Biochemist: What is the target, and where is the site?

Structural biologist: It is a YdbC family protein from Bacillus. The site spans several strands and the neighboring helices and loops. All the structures are computer models, and the binding outcomes are predictions from them, not measurements.

Biochemist: The target sequence is: MLKLIRCKSAEQKLQAFSEAQAKWAPLQNVSGFIRQWGGWMETEDGPEAVVLALWKSKHDYLNFMAEHHDEIYERTHQKGTFESINITLFEDPAEISETLQNNTPAPVPGR

Our first parent, a 65-residue minibinder, is: MRRITLFPTAFGEDDDEYTAYALLAYVLYLAGGVELDEEDRKAVREFFAENPELKRIIERAIRNR

A model of the two together, with the target as the first chain:
Amino acid sequence: MLKLIRCKSAEQKLQAFSEAQAKWAPLQNVSGFIRQWGGWMETEDGPEAVVLALWKSKHDYLNFMAEHHDEIYERTHQKGTFESINITLFEDPAEISETLQNNTPAPVPGR
Amino acid sequence: MRRITLFPTAFGEDDDEYTAYALLAYVLYLAGGVELDEEDRKAVREFFAENPELKRIIERAIRNR
């Protein structure tokens, strides 16, 4: 499963948003989490954060959302660092290869 | 779309700026309706020539939508 996150942040909050992403390191220890990538994309309306997360299954992702997400999100102090958020989930009916699985830390904006 | 600046802590030491750029650009192209210029397309092709398994995962997930 892929999770695509797009966030708009006010210019004065870009650093706070970026710093919050580093506090998602506990995500690496969540069952079914594989990897995450993220960065700032320049747009005509200012920078937009783009984050891509890879999960073994939707079930593992939903369990994370139910049992771990809010505690980690609270600790990141991410609330109020973005003005909008768009989340898209892409399900793959085939299981994701374990050969891509590693323990690389990756931050995730909440929701 | 040429100007993606990575988060300071977004990736492990094995990922570089070019790798993350190509991946994010391709996902945005497939899912987000973003257009790629010729330099973007070249970077995407070069990255996924070396990472065919990751390409398959992304394409299966997005196309099955």
């Amino acid at each position: 499963m892929l999770k695509l996150i797009r966030c708009k942040s006010a210019e004065q909050k870009l650093q706070a948003f970026s710093e919050a992403q580093a506090k998602w390191a506990p995500l690496q220890n969540v069952s079914g989490f594989i990897r995450q990538w993220g960065g700032w994309m320049e747009t005509e309306d200012g920078p937009e954060a783009v984050v891509l997360a890879l999960w073994k299954s939707k079930h593992d992702y939903l369990n994370f959302m139910a049992e771990h997400h809010d505690e980690i999100y609270e600790r990141t102090h991410q609330k109020g660092t973005f003005e909008s958020i768009n989340i898209t989930l892409f399900e793959d009916p085939a299981e994701i290869s374990e050969t891509l699985q590693n323990n690389t830390p990756a931050p995730v904006p909440g929701r | 779309m040429r100007r993606i600046t990575l988060f300071p802590t977004a990736f492990g030491e094995d990922d570089d700026e070019y790798t993350a750029y190509a991946l994010l650009a391709y996902v945005l192209y497939l899912a987000g309706g973003v257009e790629l210029d010729e330099e973007d397309r070249k970077a995407v092709r070069e990255f996924f020539a070396e990472n065919p398994e990751l390409k398959r995962i992304i394409e299966r997930a997005i196309r099955n939508r």

Does Glu53 to Ile damage binding?

Structural biologist: It doesn't; predicted binding is stable. Glu53, in the binder's third helix, has no lasting partner. Ile reaches target Thr99 and Asn103, to no apparent benefit.

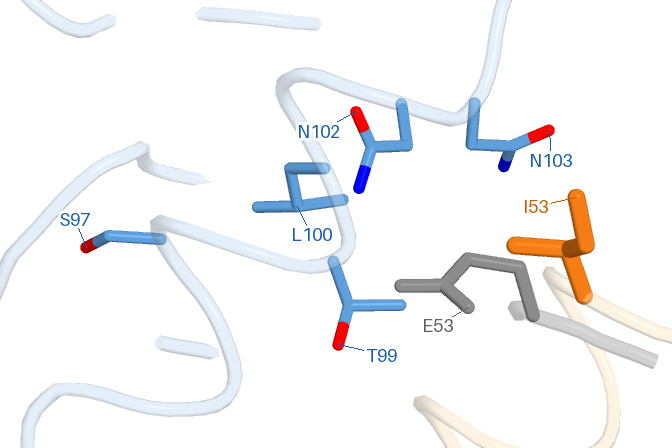
Glu53 to Ile near target Thr99 and Asn103, with the old side chain gray, the new orange and target residues blue. These views use one predicted model apiece and draw its polar contacts as dashes; the discussion ignores those that don't recur across predictions.

Biochemist: Suppose I claim Glu53 to Pro beats the parent. Do you agree?

Structural biologist: No, it is predicted to be about equal. Pro only grazes target Thr99. The binder's first loop gains contacts, while its Arg60 loses a salt bridge to target Asp92.

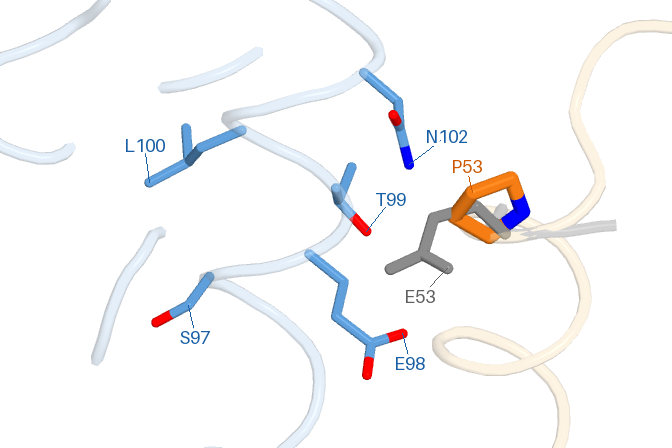
Glu53 to Pro near target Thr99.

Biochemist: What is expected of Ile62 to Leu?

Structural biologist: Binding is predicted to weaken. Both residues rest against target Phe90 from the third helix, so contacts don't explain the loss. Ile's branching may simply fit better.

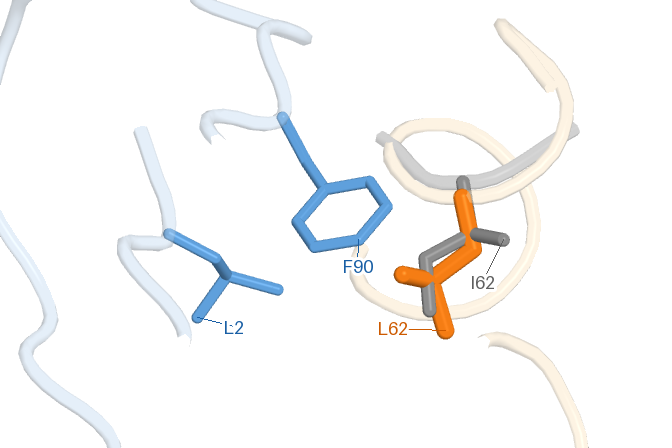
Ile62 to Leu beside target Leu2 and Phe90.

Biochemist: In the model, does Leu24 to His tighten or loosen the complex?

Structural biologist: Neither. This first-helix residue keeps target Trp37 and Gly38, adds Val50 and Leu52, and hydrogen-bonds to Val50's backbone. The cost of burying a polar ring may cancel those gains.

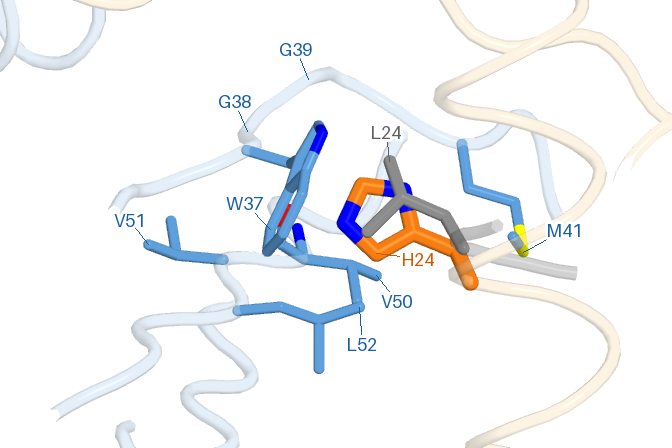
Leu24 to His among target Trp37, Gly38, Val50 and Leu52.

Biochemist: If I introduce Phe7 to Tyr, does binding go down?

Structural biologist: No, it holds steady in the prediction. This loop residue loses target Phe17, Ser18, Ala49 and Val51. It keeps Gln21, Gly38, Gly39, Trp40 and its backbone hydrogen bond to Gly38, which seem sufficient.

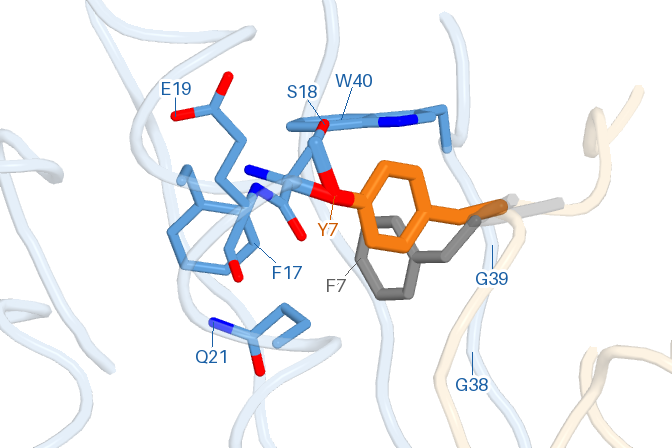
Phe7 to Tyr beside target Gln21, Gly38, Gly39 and Trp40.

Biochemist: Is Met1 to Trp harmful?

Structural biologist: No, modeled binding is stable. The binder's first residue trades target Met41 for Glu42. A chain end can probably accommodate a big ring without gaining from it.

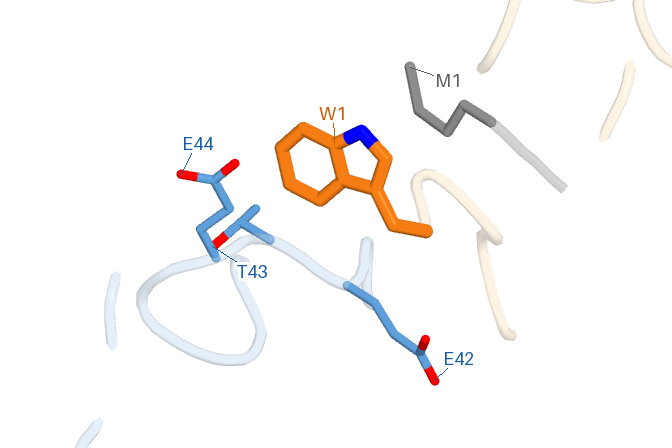
Met1 to Trp near target Glu42, with the old binder laid onto the new pose.

Biochemist: Would you agree that Arg65 to Val binds better?

Structural biologist: No, the prediction is about equal. The binder's last residue loses its hold on target Phe90, so that contact looks dispensable.

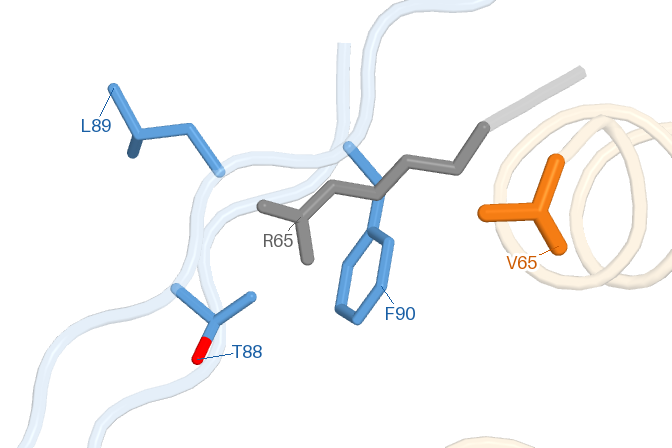
Arg65 to Val near target Phe90.

Biochemist: What is the forecast for Glu53 to Val?

Structural biologist: It is expected to be comparable to the parent. Val finds target Leu100, a suitably hydrophobic partner, but as with Ile and Pro, nothing comes of it. The parent is still the starting design.

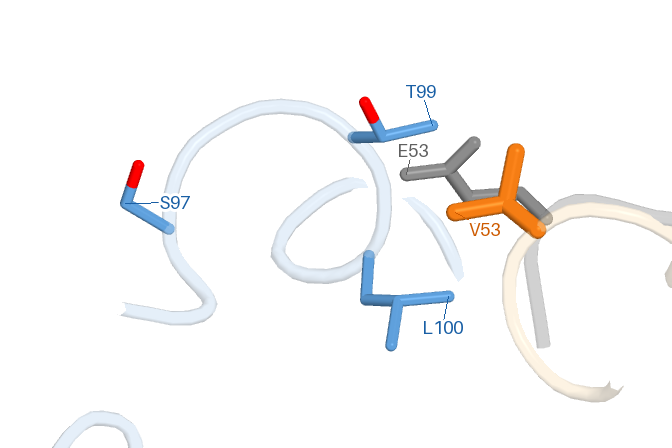
Glu53 to Val near target Leu100.

Biochemist: Does Ala10 to Met tighten the modeled complex?

Structural biologist: It is essentially unchanged. In the binder's loop, Ala only brushes target Gln36, whereas Met lies against Gln21, Gln36 and Trp37. Binder Ile58 and Ala61 lose contacts, perhaps offsetting that.

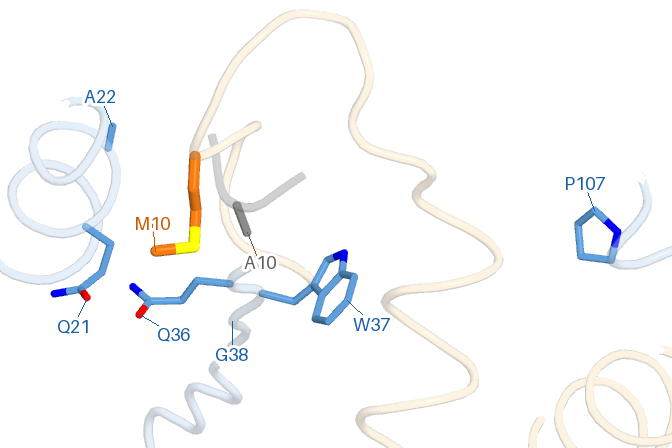
Ala10 to Met among target Gln21, Gln36 and Trp37.

Biochemist: And with Ala25 to Leu, does binding drop?

Structural biologist: No, it is expected to hold. Neither side chain engages the target from this first-helix position, so the added bulk has no partner there.

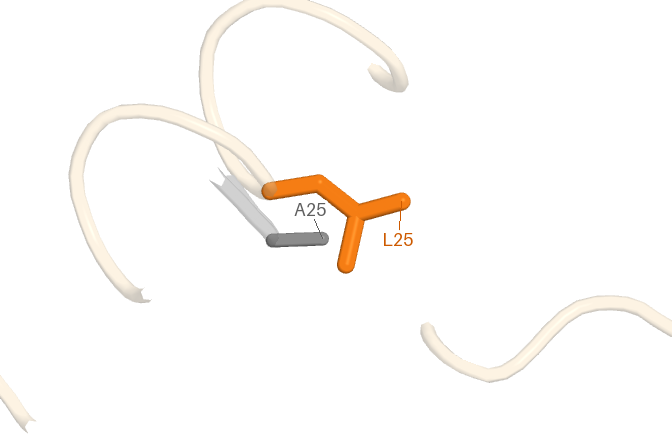
Ala25 to Leu, with no target residue close enough to draw.

Biochemist: Does Ile62 to Trp hurt binding?

Structural biologist: It does; predicted binding suffers. Ile sits against target Phe90, but this mutant cannot be placed reliably, so its contacts are unknown. With Leu also worse, I infer that the spot is selective about shape.

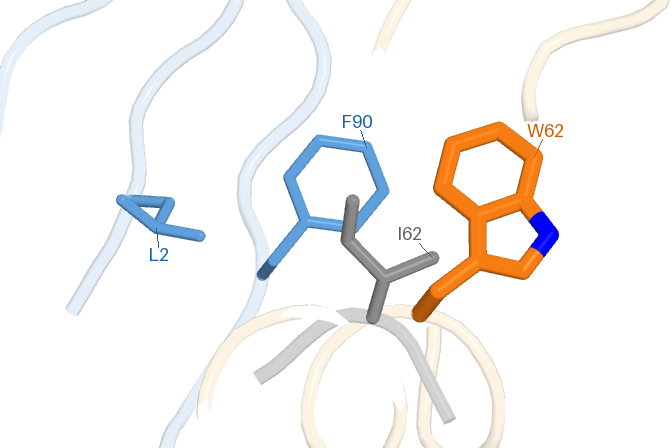
Ile62 to Trp near target Leu2 and Phe90.

Biochemist: Say I claim Leu23 to Val is a better binder. Agree or disagree?

Structural biologist: Agree, it is predicted to bind better. In the first helix, Leu touches target Trp37 and Leu52, while Val keeps only Trp37. A shorter side chain may let the helix settle more comfortably. This mutant becomes the parent.

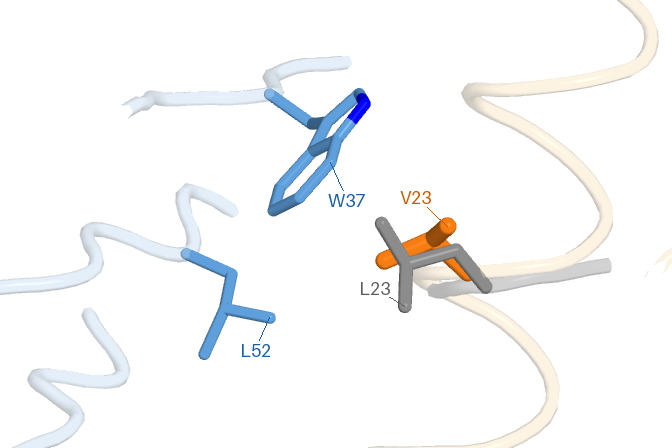
Leu23 to Val beside target Trp37 and Leu52.

Biochemist: What should I expect from Val23 to Phe?

Structural biologist: Predicted binding is much weaker. Phe keeps target Trp37 and regains Leu52, while binder Phe7 loses target Val51. Val, Leu and Phe fare worse in order of size, which suggests crowding. Val stays.

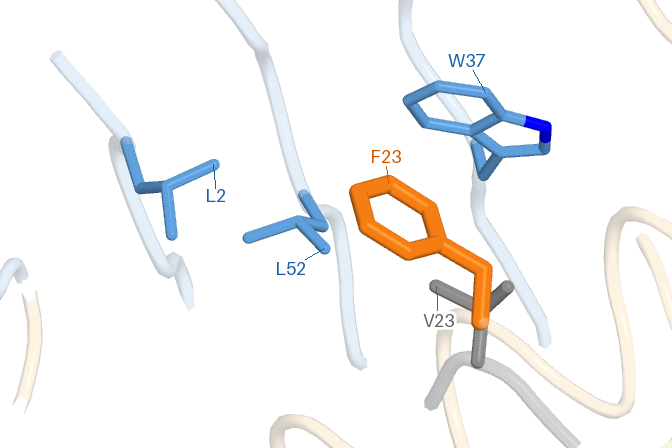
Val23 to Phe beside target Trp37 and Leu52.

Biochemist: Does Leu6 to Ile tighten or loosen the model?

Structural biologist: It tightens the modeled complex. Both residues, on the binder's strand, only skim target Gly38 and Gly39, so direct contacts don't explain it. Ile favors strand conformations and may steady the following loop, where binder Thr9 gains hydrogen bonds to target Gln36 and the Gln21 backbone. Ile6 joins the parent.

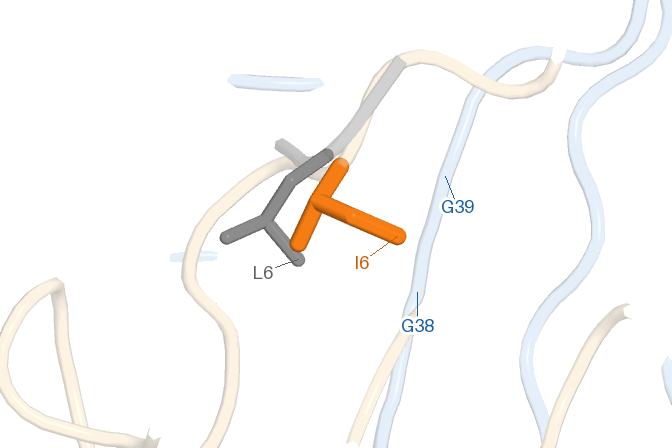
Leu6 to Ile beside target Gly38 and Gly39.

Biochemist: If I make Pro8 to Lys, do I lose binding?

Structural biologist: No, predicted binding holds. Either loop residue hydrogen-bonds to target Ala22 backbone to backbone, so the side chain seems to matter little.

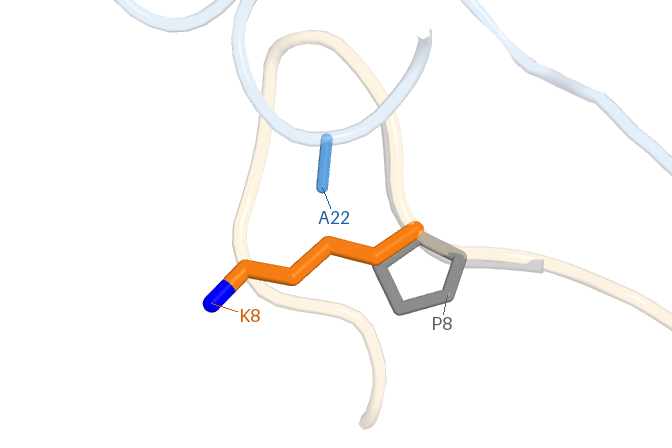
Pro8 to Lys near target Ala22.

Biochemist: Does Phe7 to Ile damage binding?

Structural biologist: Yes, it is predicted to suffer. Ile keeps only target Trp40, losing Ser18, Gln21, Gly38, Gly39, Val51 and the backbone bond to Gly38. Since Tyr is tolerated, a flat ring probably suits the surface these glycines leave open.

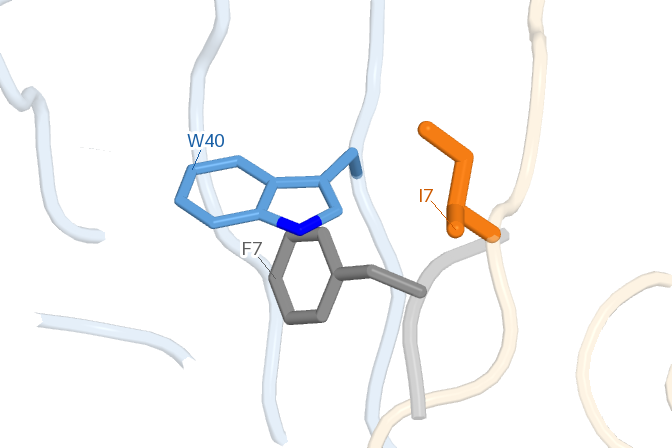
Phe7 to Ile beside target Trp40, with the old binder laid onto the new pose.

Biochemist: Next claim: Ala10 to Gly improves on the parent.

Structural biologist: I disagree; it models about equal. In this parent, Ala10 touches target Phe33 and its backbone hydrogen-bonds to Gln28. Gly keeps only the bond. Binder Thr9 also loses its hydrogen bonds, so they may not be what makes Ile6 better.

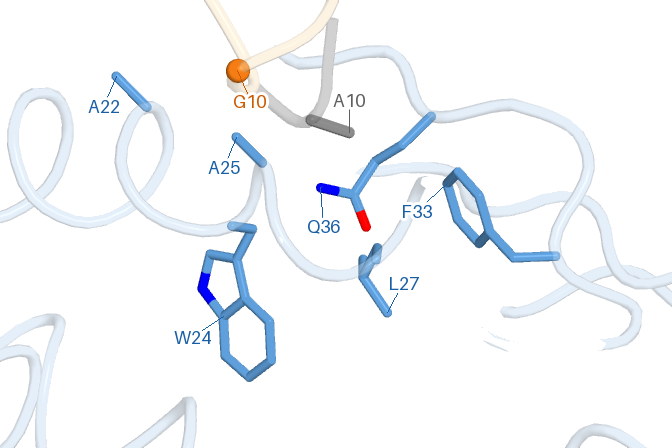
Ala10 to Gly near target Trp24, Leu27 and Phe33.

Biochemist: What is the outlook for Phe11 to Gln?

Structural biologist: It is predicted to bind better than the parent. In the loop, Phe lies against target Gln28, Phe33, Ile34 and Arg35. Gln keeps only Arg35 but hydrogen-bonds to the Gln36 backbone, as binder Thr9 now does too. Polar partners plausibly suit this backbone better than a ring. Gln11 is carried forward.

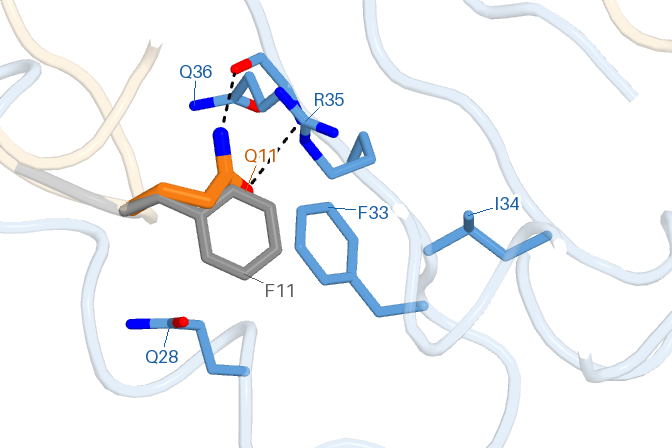
Phe11 to Gln beside target Arg35 and Gln36.

Biochemist: In the model, does Ala20 to Phe tighten or loosen things?

Structural biologist: It loosens the modeled complex greatly. Ala, in the first helix, touches target Trp37. Phe also reaches Gly38, Gly39, Val50 and Leu52, but binder Ile4 loses target Gly39, and Thr9 its bond to the Gln36 backbone. The ring probably acts as a wedge.

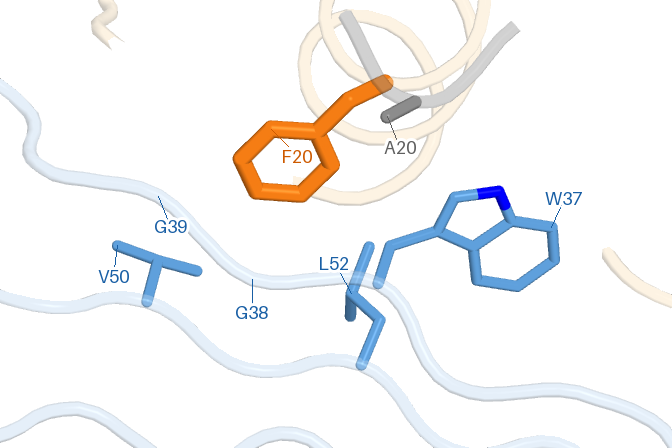
Ala20 to Phe among target Trp37, Gly38, Gly39, Val50 and Leu52.

Biochemist: Which design is best overall?

Structural biologist: The one combining Leu23 to Val, Leu6 to Ile and Phe11 to Gln. It is predicted to bind far better than the start, with a confidently modeled interface.

Its sequence is: MRRITIFPTAQGEDDDEYTAYAVLAYVLYLAGGVELDEEDRKAVREFFAENPELKRIIERAIRNR

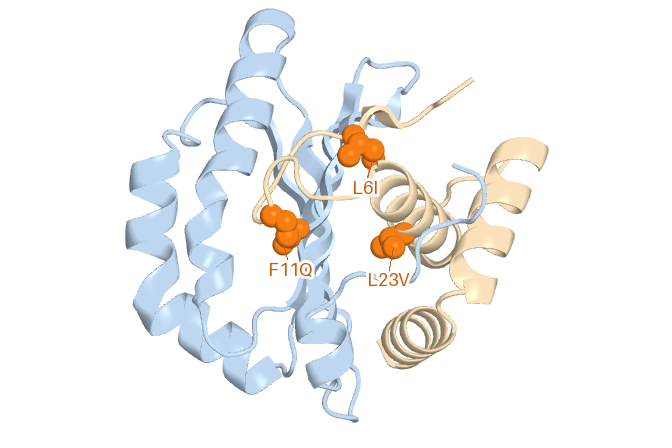
The final complex, with the target pale blue, the binder pale orange and side chains that differ from the start as orange spheres.

Biochemist: So what does this target want from a binder?

Structural biologist: The predictions favor backbone pairing of binder Arg3, Thr5 and Phe7 with target Glu42, Trp40 and Gly38, with Ile at binder position 6 and an aromatic ring at 7. They favor Gln at 11, bonding to the target's Gln36 backbone, and small side chains, Ala20 and Val23, against target Trp37. Ile62 is preferred against target Phe90. Binder Asp15 and Arg60 form salt bridges with target Arg35 and Asp92, though neither is tested directly.

The predictions argue against Phe at binder positions 20 and 23, Ile at 7, and Leu or Trp at 62. The changes at 1, 8, 10, 24, 25, 53 and 65 make little difference. In these models, fit counts for more than added contact.